# A helical minibinder against Ribonuclease VapC

The binder covers a mostly helical surface of Ribonuclease VapC from the TACK group of archaea, where a hydrophobic patch is bordered by arginines and lysines. It is a 65-residue minibinder that meets this surface with two helices and the loop between them.

Target sequence: MIVVDASALSAFLLKEPGWRTISRYIARSTSVDLVVKEAANAIWKAHMRGLVDRSAALRLLEILLSLVEKNIELEPEAAYLPDAFRLALDLRITVYDALYIAQALRREAPLLTLDEKQAEAAAKSGVDVISRDAPP

Starting binder sequence: MKKLSELTPEDLATYEHMLEEREDMKEQVKITKESGNYLFAEFLKELKDGWGKEIKEYKKKVQKK

Co-folded model of the target and the binder:
Amino acid sequence: MIVVDASALSAFLLKEPGWRTISRYIARSTSVDLVVKEAANAIWKAHMRGLVDRSAALRLLEILLSLVEKNIELEPEAAYLPDAFRLALDLRITVYDALYIAQALRREAPLLTLDEKQAEAAAKSGVDVISRDAPP
Amino acid sequence: MKKLSELTPEDLATYEHMLEEREDMKEQVKITKESGNYLFAEFLKELKDGWGKEIKEYKKKVQKK
Repeated sequence: MIVVDASALSAFLLKEPGWRTISRYIARSTSVDLVVKEAANAIWKAHMRGLVDRSAALRLLEILLSLVEKNIELEPEAAYLPDAFRLALDLRITVYDALYIAQALRREAPLLTLDEKQAEAAAKSGVDVISRDAPP
Repeated sequence: MKKLSELTPEDLATYEHMLEEREDMKEQVKITKESGNYLFAEFLKELKDGWGKEIKEYKKKVQKK
């Protein structure tokens, strides 16, 4: 099972570059519960920028909520926070980003991310990274 | 317009990769329906159909070179 971070989930929902690679994994994935807030905020930003209208934004939120109910196994971020905080200090990344790496490490799972800084941090930690433009 | 056999190896490989991506998305639609997430399966089908349109446009573009 693969860990998806907010960059991957939001790119998939908003059809940002790399979203097709993500479509292969999203139906059987895991994340920390923070991902829901981050993805919802990404949808909100897309609306504020005029990329999706109100009804499209609300539909994307509905899809996000169904995904985390049925397809993305959420774990509480609090379970990972101590490890994530240490990783954030060592790797000089945010605690938010480190939560996904901490989960990937504990589960011995690859991380799906479209954020290059996140991918570099995960690789330094020994996490297998799946990123955009990688053919299956 | 050029035949597919007359495309450059690069253009043909890109086109074939796009076709494979569509087939992968068809499989994900099936898997998602089997999981009972019909809302997500419908969304994913819409994404697949949009990709199909992009494949047709790409094909036209490279056949006109």

At the start, the binder's first helix lies against target W19, R20 and R24, its loop meets target S66, K70 and N71, and its second helix covers the patch around target F12 and I63.

All structures and binding outcomes here are predicted by computer, not measured. Each design is compared with the parent sequence, the best so far, and its mutations carry forward only if it comes out ahead. Mutated positions always belong to the binder.

## 1. Position 28

Changing Q to K at position 28 weakens the modelled interaction. Binder Q28 rests against target R24, so lysine may bring like charges together, although the mutant complex is too uncertain to confirm this.

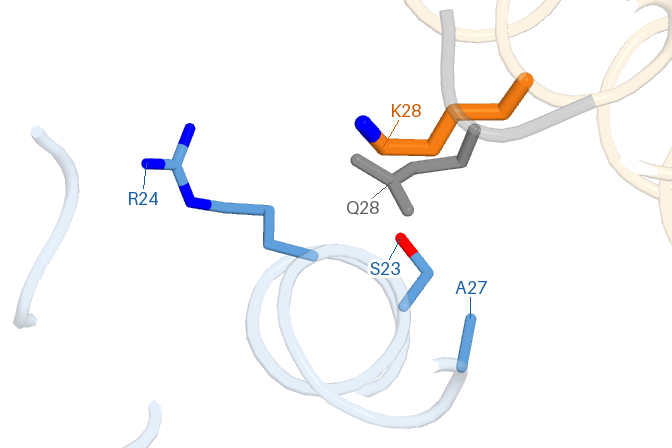
Q to K at position 28, with the old side chain gray, the new one orange, and target S23, R24 and A27 blue. These views use one predicted model apiece and draw its polar contacts as dashes; only those that persist from model to model count as bonds in the text.

## 2. Positions 21 and 25

With E to Q at position 21 and M to L at position 25, predicted binding is about the same. Glutamine still touches target R20 without the glutamate's salt bridge, and leucine takes over methionine's contact with target W19. The salt bridge therefore seems dispensable.

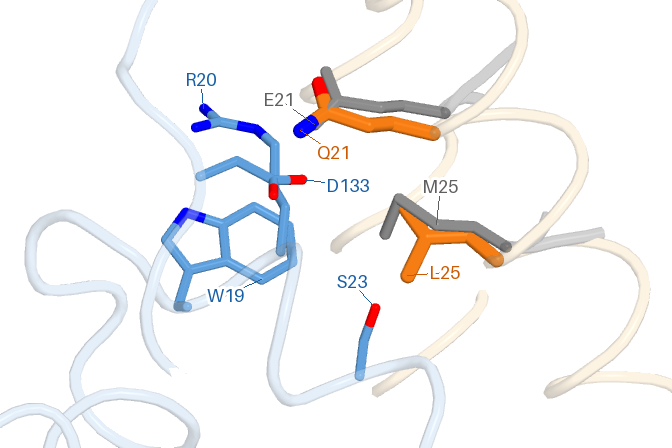
E to Q at position 21 and M to L at position 25, near target W19, R20 and S23.

## 3. Positions 17 and 43

The design with H to F at position 17 and F to R at position 43 comes out behind in the prediction. Binder H17 only grazes target P136, whereas F43 sits among target F12, L13, L60 and I63. A charge in that greasy pocket is the likelier problem, but the mutations come together and yield no reliable structure.

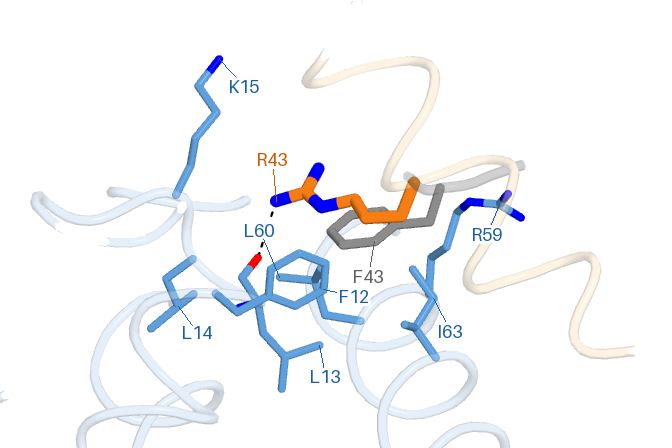
F to R at position 43, among target F12, L13, L60 and I63.

## 4. Positions 37 and 51

Together, N to W at position 37 and W to D at position 51 are expected to reduce affinity sharply. Binder N37 hydrogen-bonds to target N71 and the backbone of target S66, while W51 lies against target R20. The mutant cannot be placed with confidence, but tryptophan may be too bulky for the loop site, and aspartate offers little packing surface.

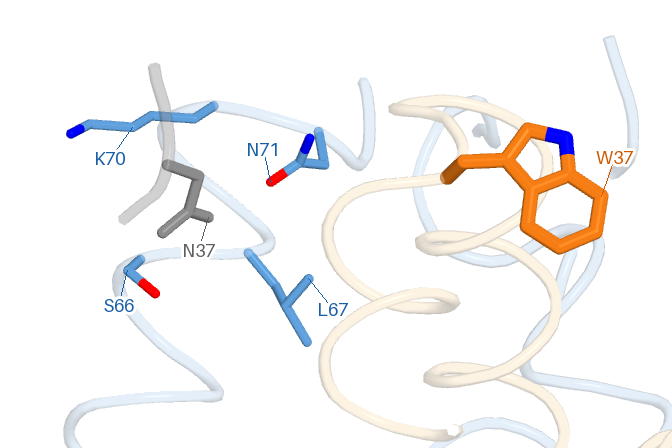
N to W at position 37, overlaid on the parent's pose beside target S66, K70 and N71.

## 5. Positions 36 and 42

After G to A at position 36 and E to D at position 42, the modelled interaction gets much weaker. The backbone of binder G36 hydrogen-bonds to target K70, and E42 hardly reaches target R59. The loop may need a backbone shape that glycine adopts easily, though there is no dependable mutant structure to check.

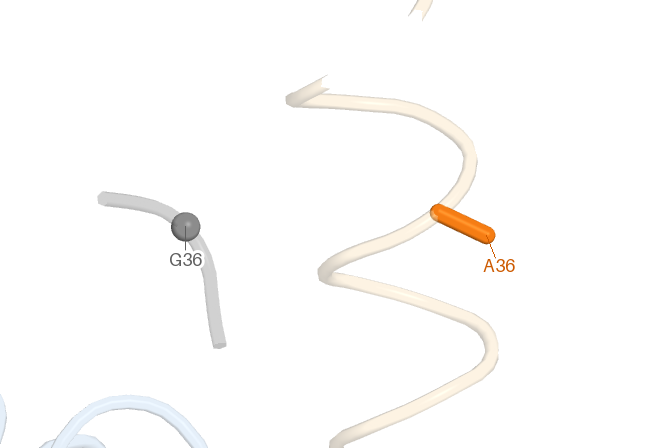
G to A at position 36, overlaid on the parent's pose, with no target residue near enough to draw.

## 6. Position 43

On its own, F to L at position 43 is expected to reduce affinity. The new contacts are uncertain, but leucine probably fills less of the space between target F12, L13, L60 and I63 than the ring does. Hydrophobicity alone appears insufficient here.

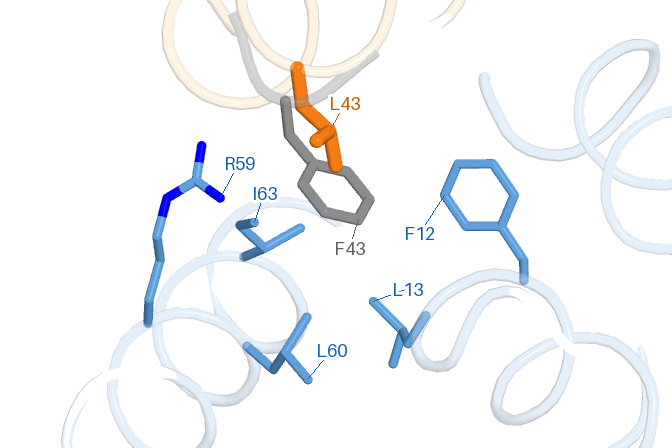
F to L at position 43, facing target F12, L13, L60 and I63.

## 7. Position 47

Changing L to R at position 47 makes the modelled interaction much stronger. Leucine lies against target F12, K15 and W19. Arginine keeps the K15 and W19 contacts and hydrogen-bonds to the backbone of target F12 and L13.

Its long stem can pack while its tip donates to carbonyl oxygens at the end of a target helix, which plausibly outweighs the nearby positive charge of target K15. R47 joins the parent sequence.

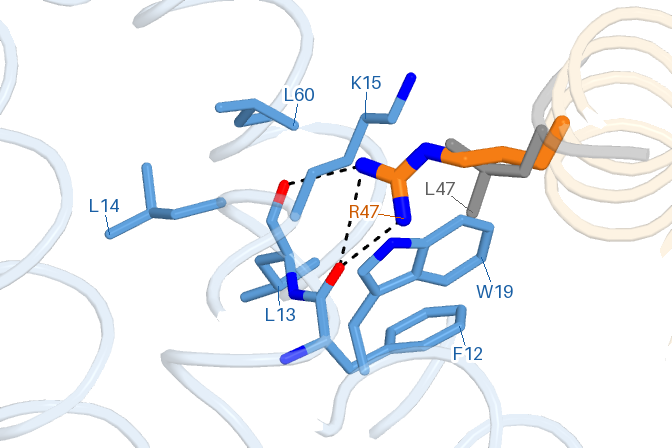
L to R at position 47, beside target F12, L13, K15 and W19.

## 8. Positions 24 and 31

Combining D to Y at position 24 with I to Q at position 31 puts the design behind in the prediction. Tyrosine touches target R24 but cannot replace the aspartate's salt bridge, and glutamine largely gives up isoleucine's contact with target R28. The bond from binder G36 to target K70 also disappears, so several losses could contribute.

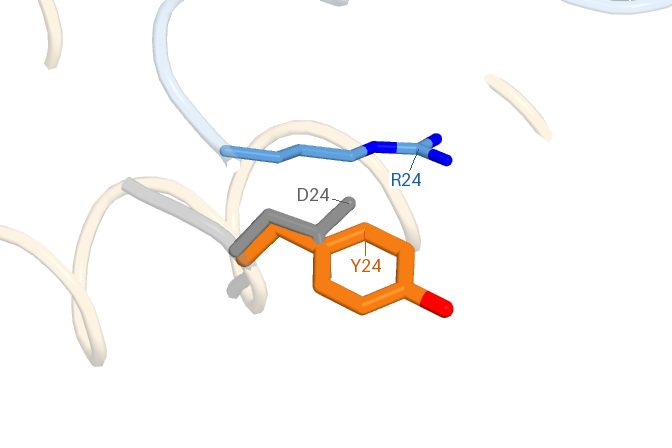
D to Y at position 24, next to target R24.

## 9. Positions 24 and 43

Pairing D to Y at position 24 with F to V at position 43 greatly weakens the modelled interaction. Position 24 again loses its salt bridge, and binder E21 switches from target R20 to R24. Where phenylalanine reaches target F12, L60 and I63, valine reaches only I63. An underfilled pocket may explain why this design falls further than design 8.

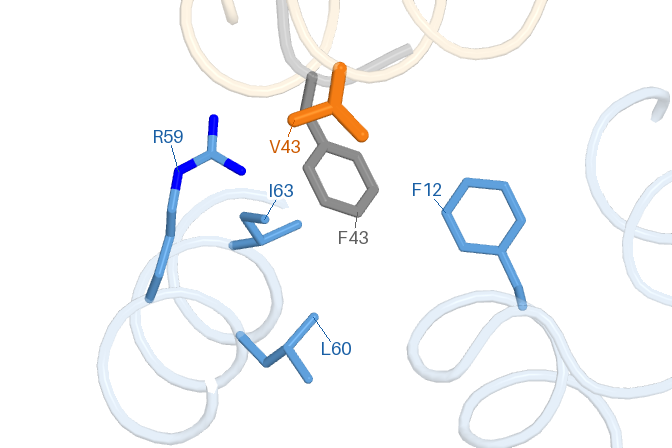
F to V at position 43, with target F12, L60 and I63.

## 10. Position 21

The mutation E to I at position 21 leaves expected affinity essentially unchanged. The salt bridge to target R20 gives way to packing against target R24, while binder Q28 gains a hydrogen bond to the backbone of target I26. Gains and losses seem to balance, and the parent sequence stays as it is.

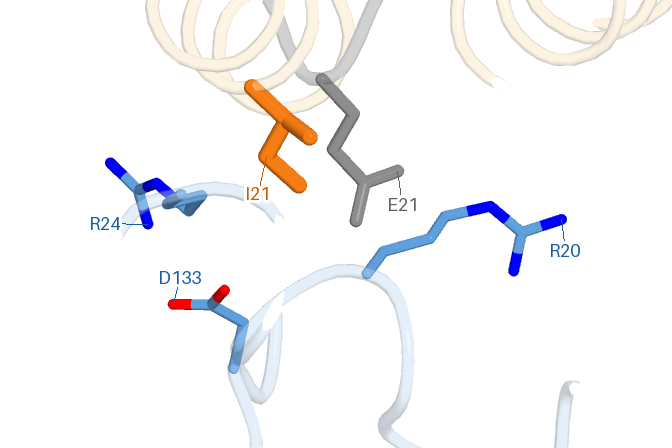
E to I at position 21, near target R20, R24 and D133.

## 11. Positions 10 and 40

With E to K at position 10 and F to V at position 40, the design comes out ahead in the prediction. Position 10 goes from no lasting contact to brushing target P136. Valine gives up target F12 and I26, keeps I63 and L67, and adds S66.

Binder Q28 now hydrogen-bonds to the backbone of target I26 and A27. Removing the ring may make room for this, though neither mutation is tested alone. Both carry forward.

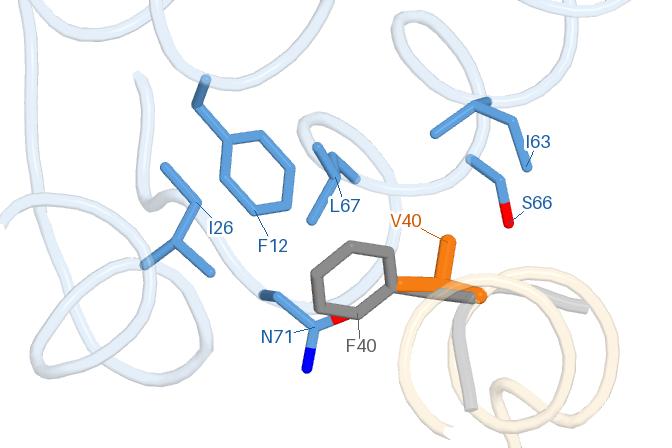
F to V at position 40, among target F12, I26, I63, S66 and L67.

## 12. Positions 21 and 51

The combination of E to I at position 21 and W to F at position 51 is expected to enhance affinity. Isoleucine drops the salt bridge to target R20, removes a negative charge near target D133, and packs against target R24 and D133. Phenylalanine keeps tryptophan's contact with target R20, which now pairs with binder E54, and binder T14 and Y58 reach target P136.

Since I21 alone is neutral in design 10, the gain may depend on F51 or on the changed parent. Both mutations enter the parent sequence.

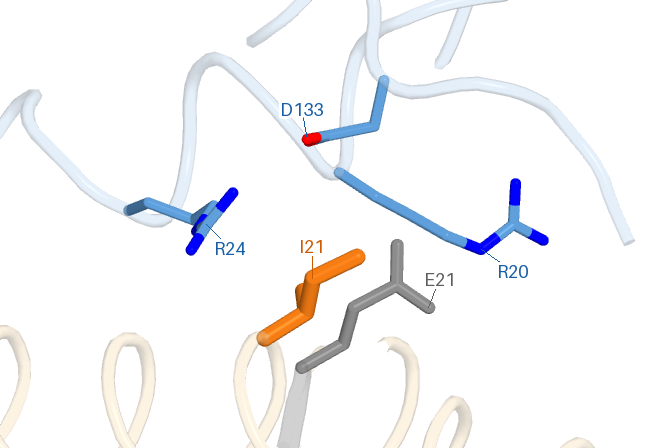
E to I at position 21, alongside target R20, R24 and D133.

## 13. Positions 36 and 43

Following G to S at position 36 and F to M at position 43, the modelled interaction gets weaker. Serine preserves the backbone bond to target K70, but methionine loses target L60. Binder R47 also loses its bond to target L13, and binder M25 leaves target W19 and R20. A poorer pocket fit may loosen these contacts, although serine could share the blame.

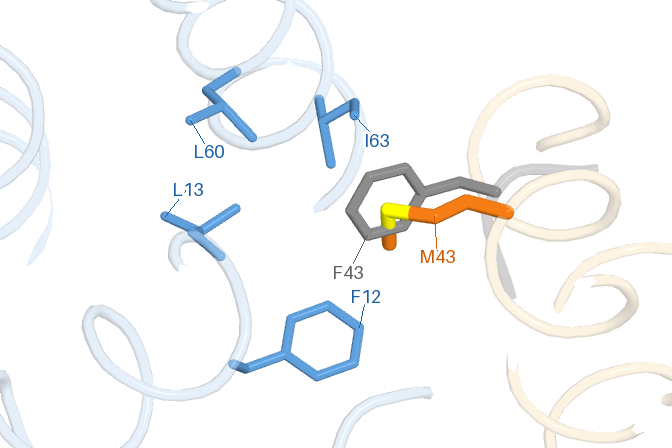
F to M at position 43, near target F12, L13, L60 and I63.

## 14. Positions 24 and 36

The design carrying D to E at position 24 and G to W at position 36 falls far behind in the prediction. No trustworthy pose shows whether the contacts with target R24 and K70 survive. Glutamate retains the charge, so the large side chain in the loop is the stronger suspect.

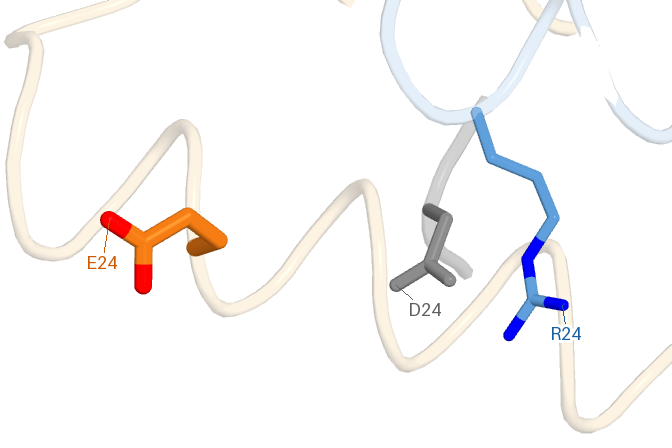
D to E at position 24, overlaid on the parent's pose beside target R24.

## 15. Positions 24 and 25

Introducing D to P at position 24 and M to L at position 25 is expected to reduce affinity greatly. Proline loses the salt bridge to target R24 and may distort the first helix. Methionine touches target W19, R20 and S23, but leucine keeps only S23. Because L25 is tolerated in design 2, proline is the more probable cause.

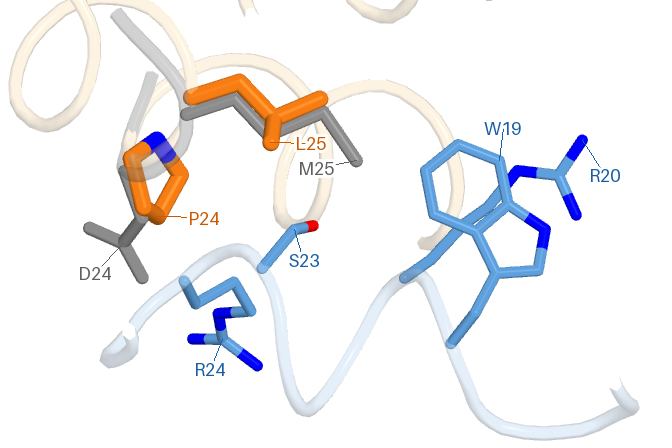
D to P at position 24 and M to L at position 25, with target W19, R20, S23 and R24.

## 16. Positions 17 and 47

With H to Y at position 17 and R to L at position 47, the modelled interaction weakens. Tyrosine trades histidine's hydrogen bond to target D133 for one to target R24. Leucine packs against target F12, K15 and W19 but cannot make arginine's bonds to the backbone. In light of design 7, that loss probably drives the result.

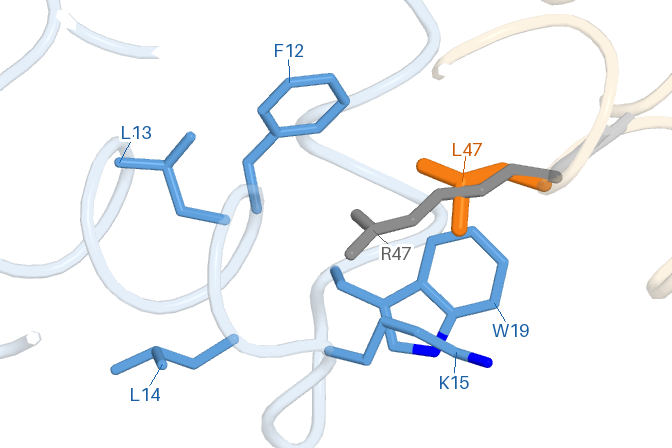
R to L at position 47, beside target F12, L13, K15 and W19.

## The final sequence and what the target favors

Design 12 is the best overall, far ahead of the start in predicted binding. It carries E to K at position 10, E to I at position 21, F to V at position 40, L to R at position 47 and W to F at position 51.

Final binder sequence: MKKLSELTPKDLATYEHMLEIREDMKEQVKITKESGNYLVAEFLKERKDGFGKEIKEYKKKVQKK

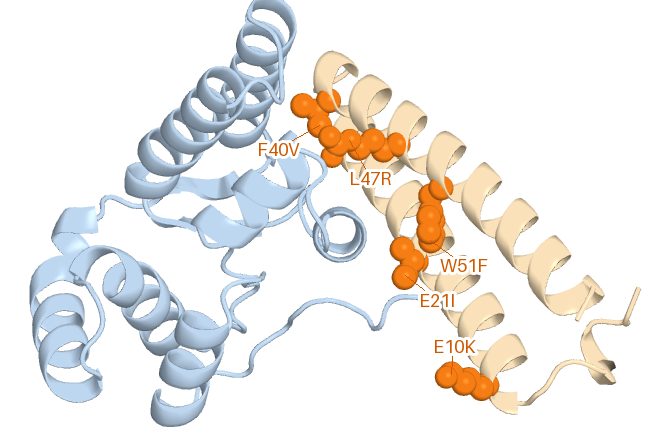
The whole final complex, with the target pale blue, the binder pale orange and side chains that differ from the start as orange spheres.

On the binder's second helix, the predictions most clearly favor arginine at position 47, bonding to the backbone of target F12 and L13, and phenylalanine at position 43, filling the pocket at target F12, L60 and I63. Smaller hydrophobic residues suit positions 40 and 51, where valine and phenylalanine each appear in a favorable pair.

On the first helix, the predictions favor aspartate at position 24 opposite target R24, and glutamine over lysine at position 28, while position 21 needs no charge. In the loop, they favor glycine at 36 and asparagine at 37 for hydrogen bonding around target K70 and N71. The evidence for positions 24, 36 and 37 comes only from paired mutations.

The changes to avoid, by these predictions, are a smaller, more flexible or charged side chain at position 43, a positive charge at 28, proline within the first helix and added bulk in the loop.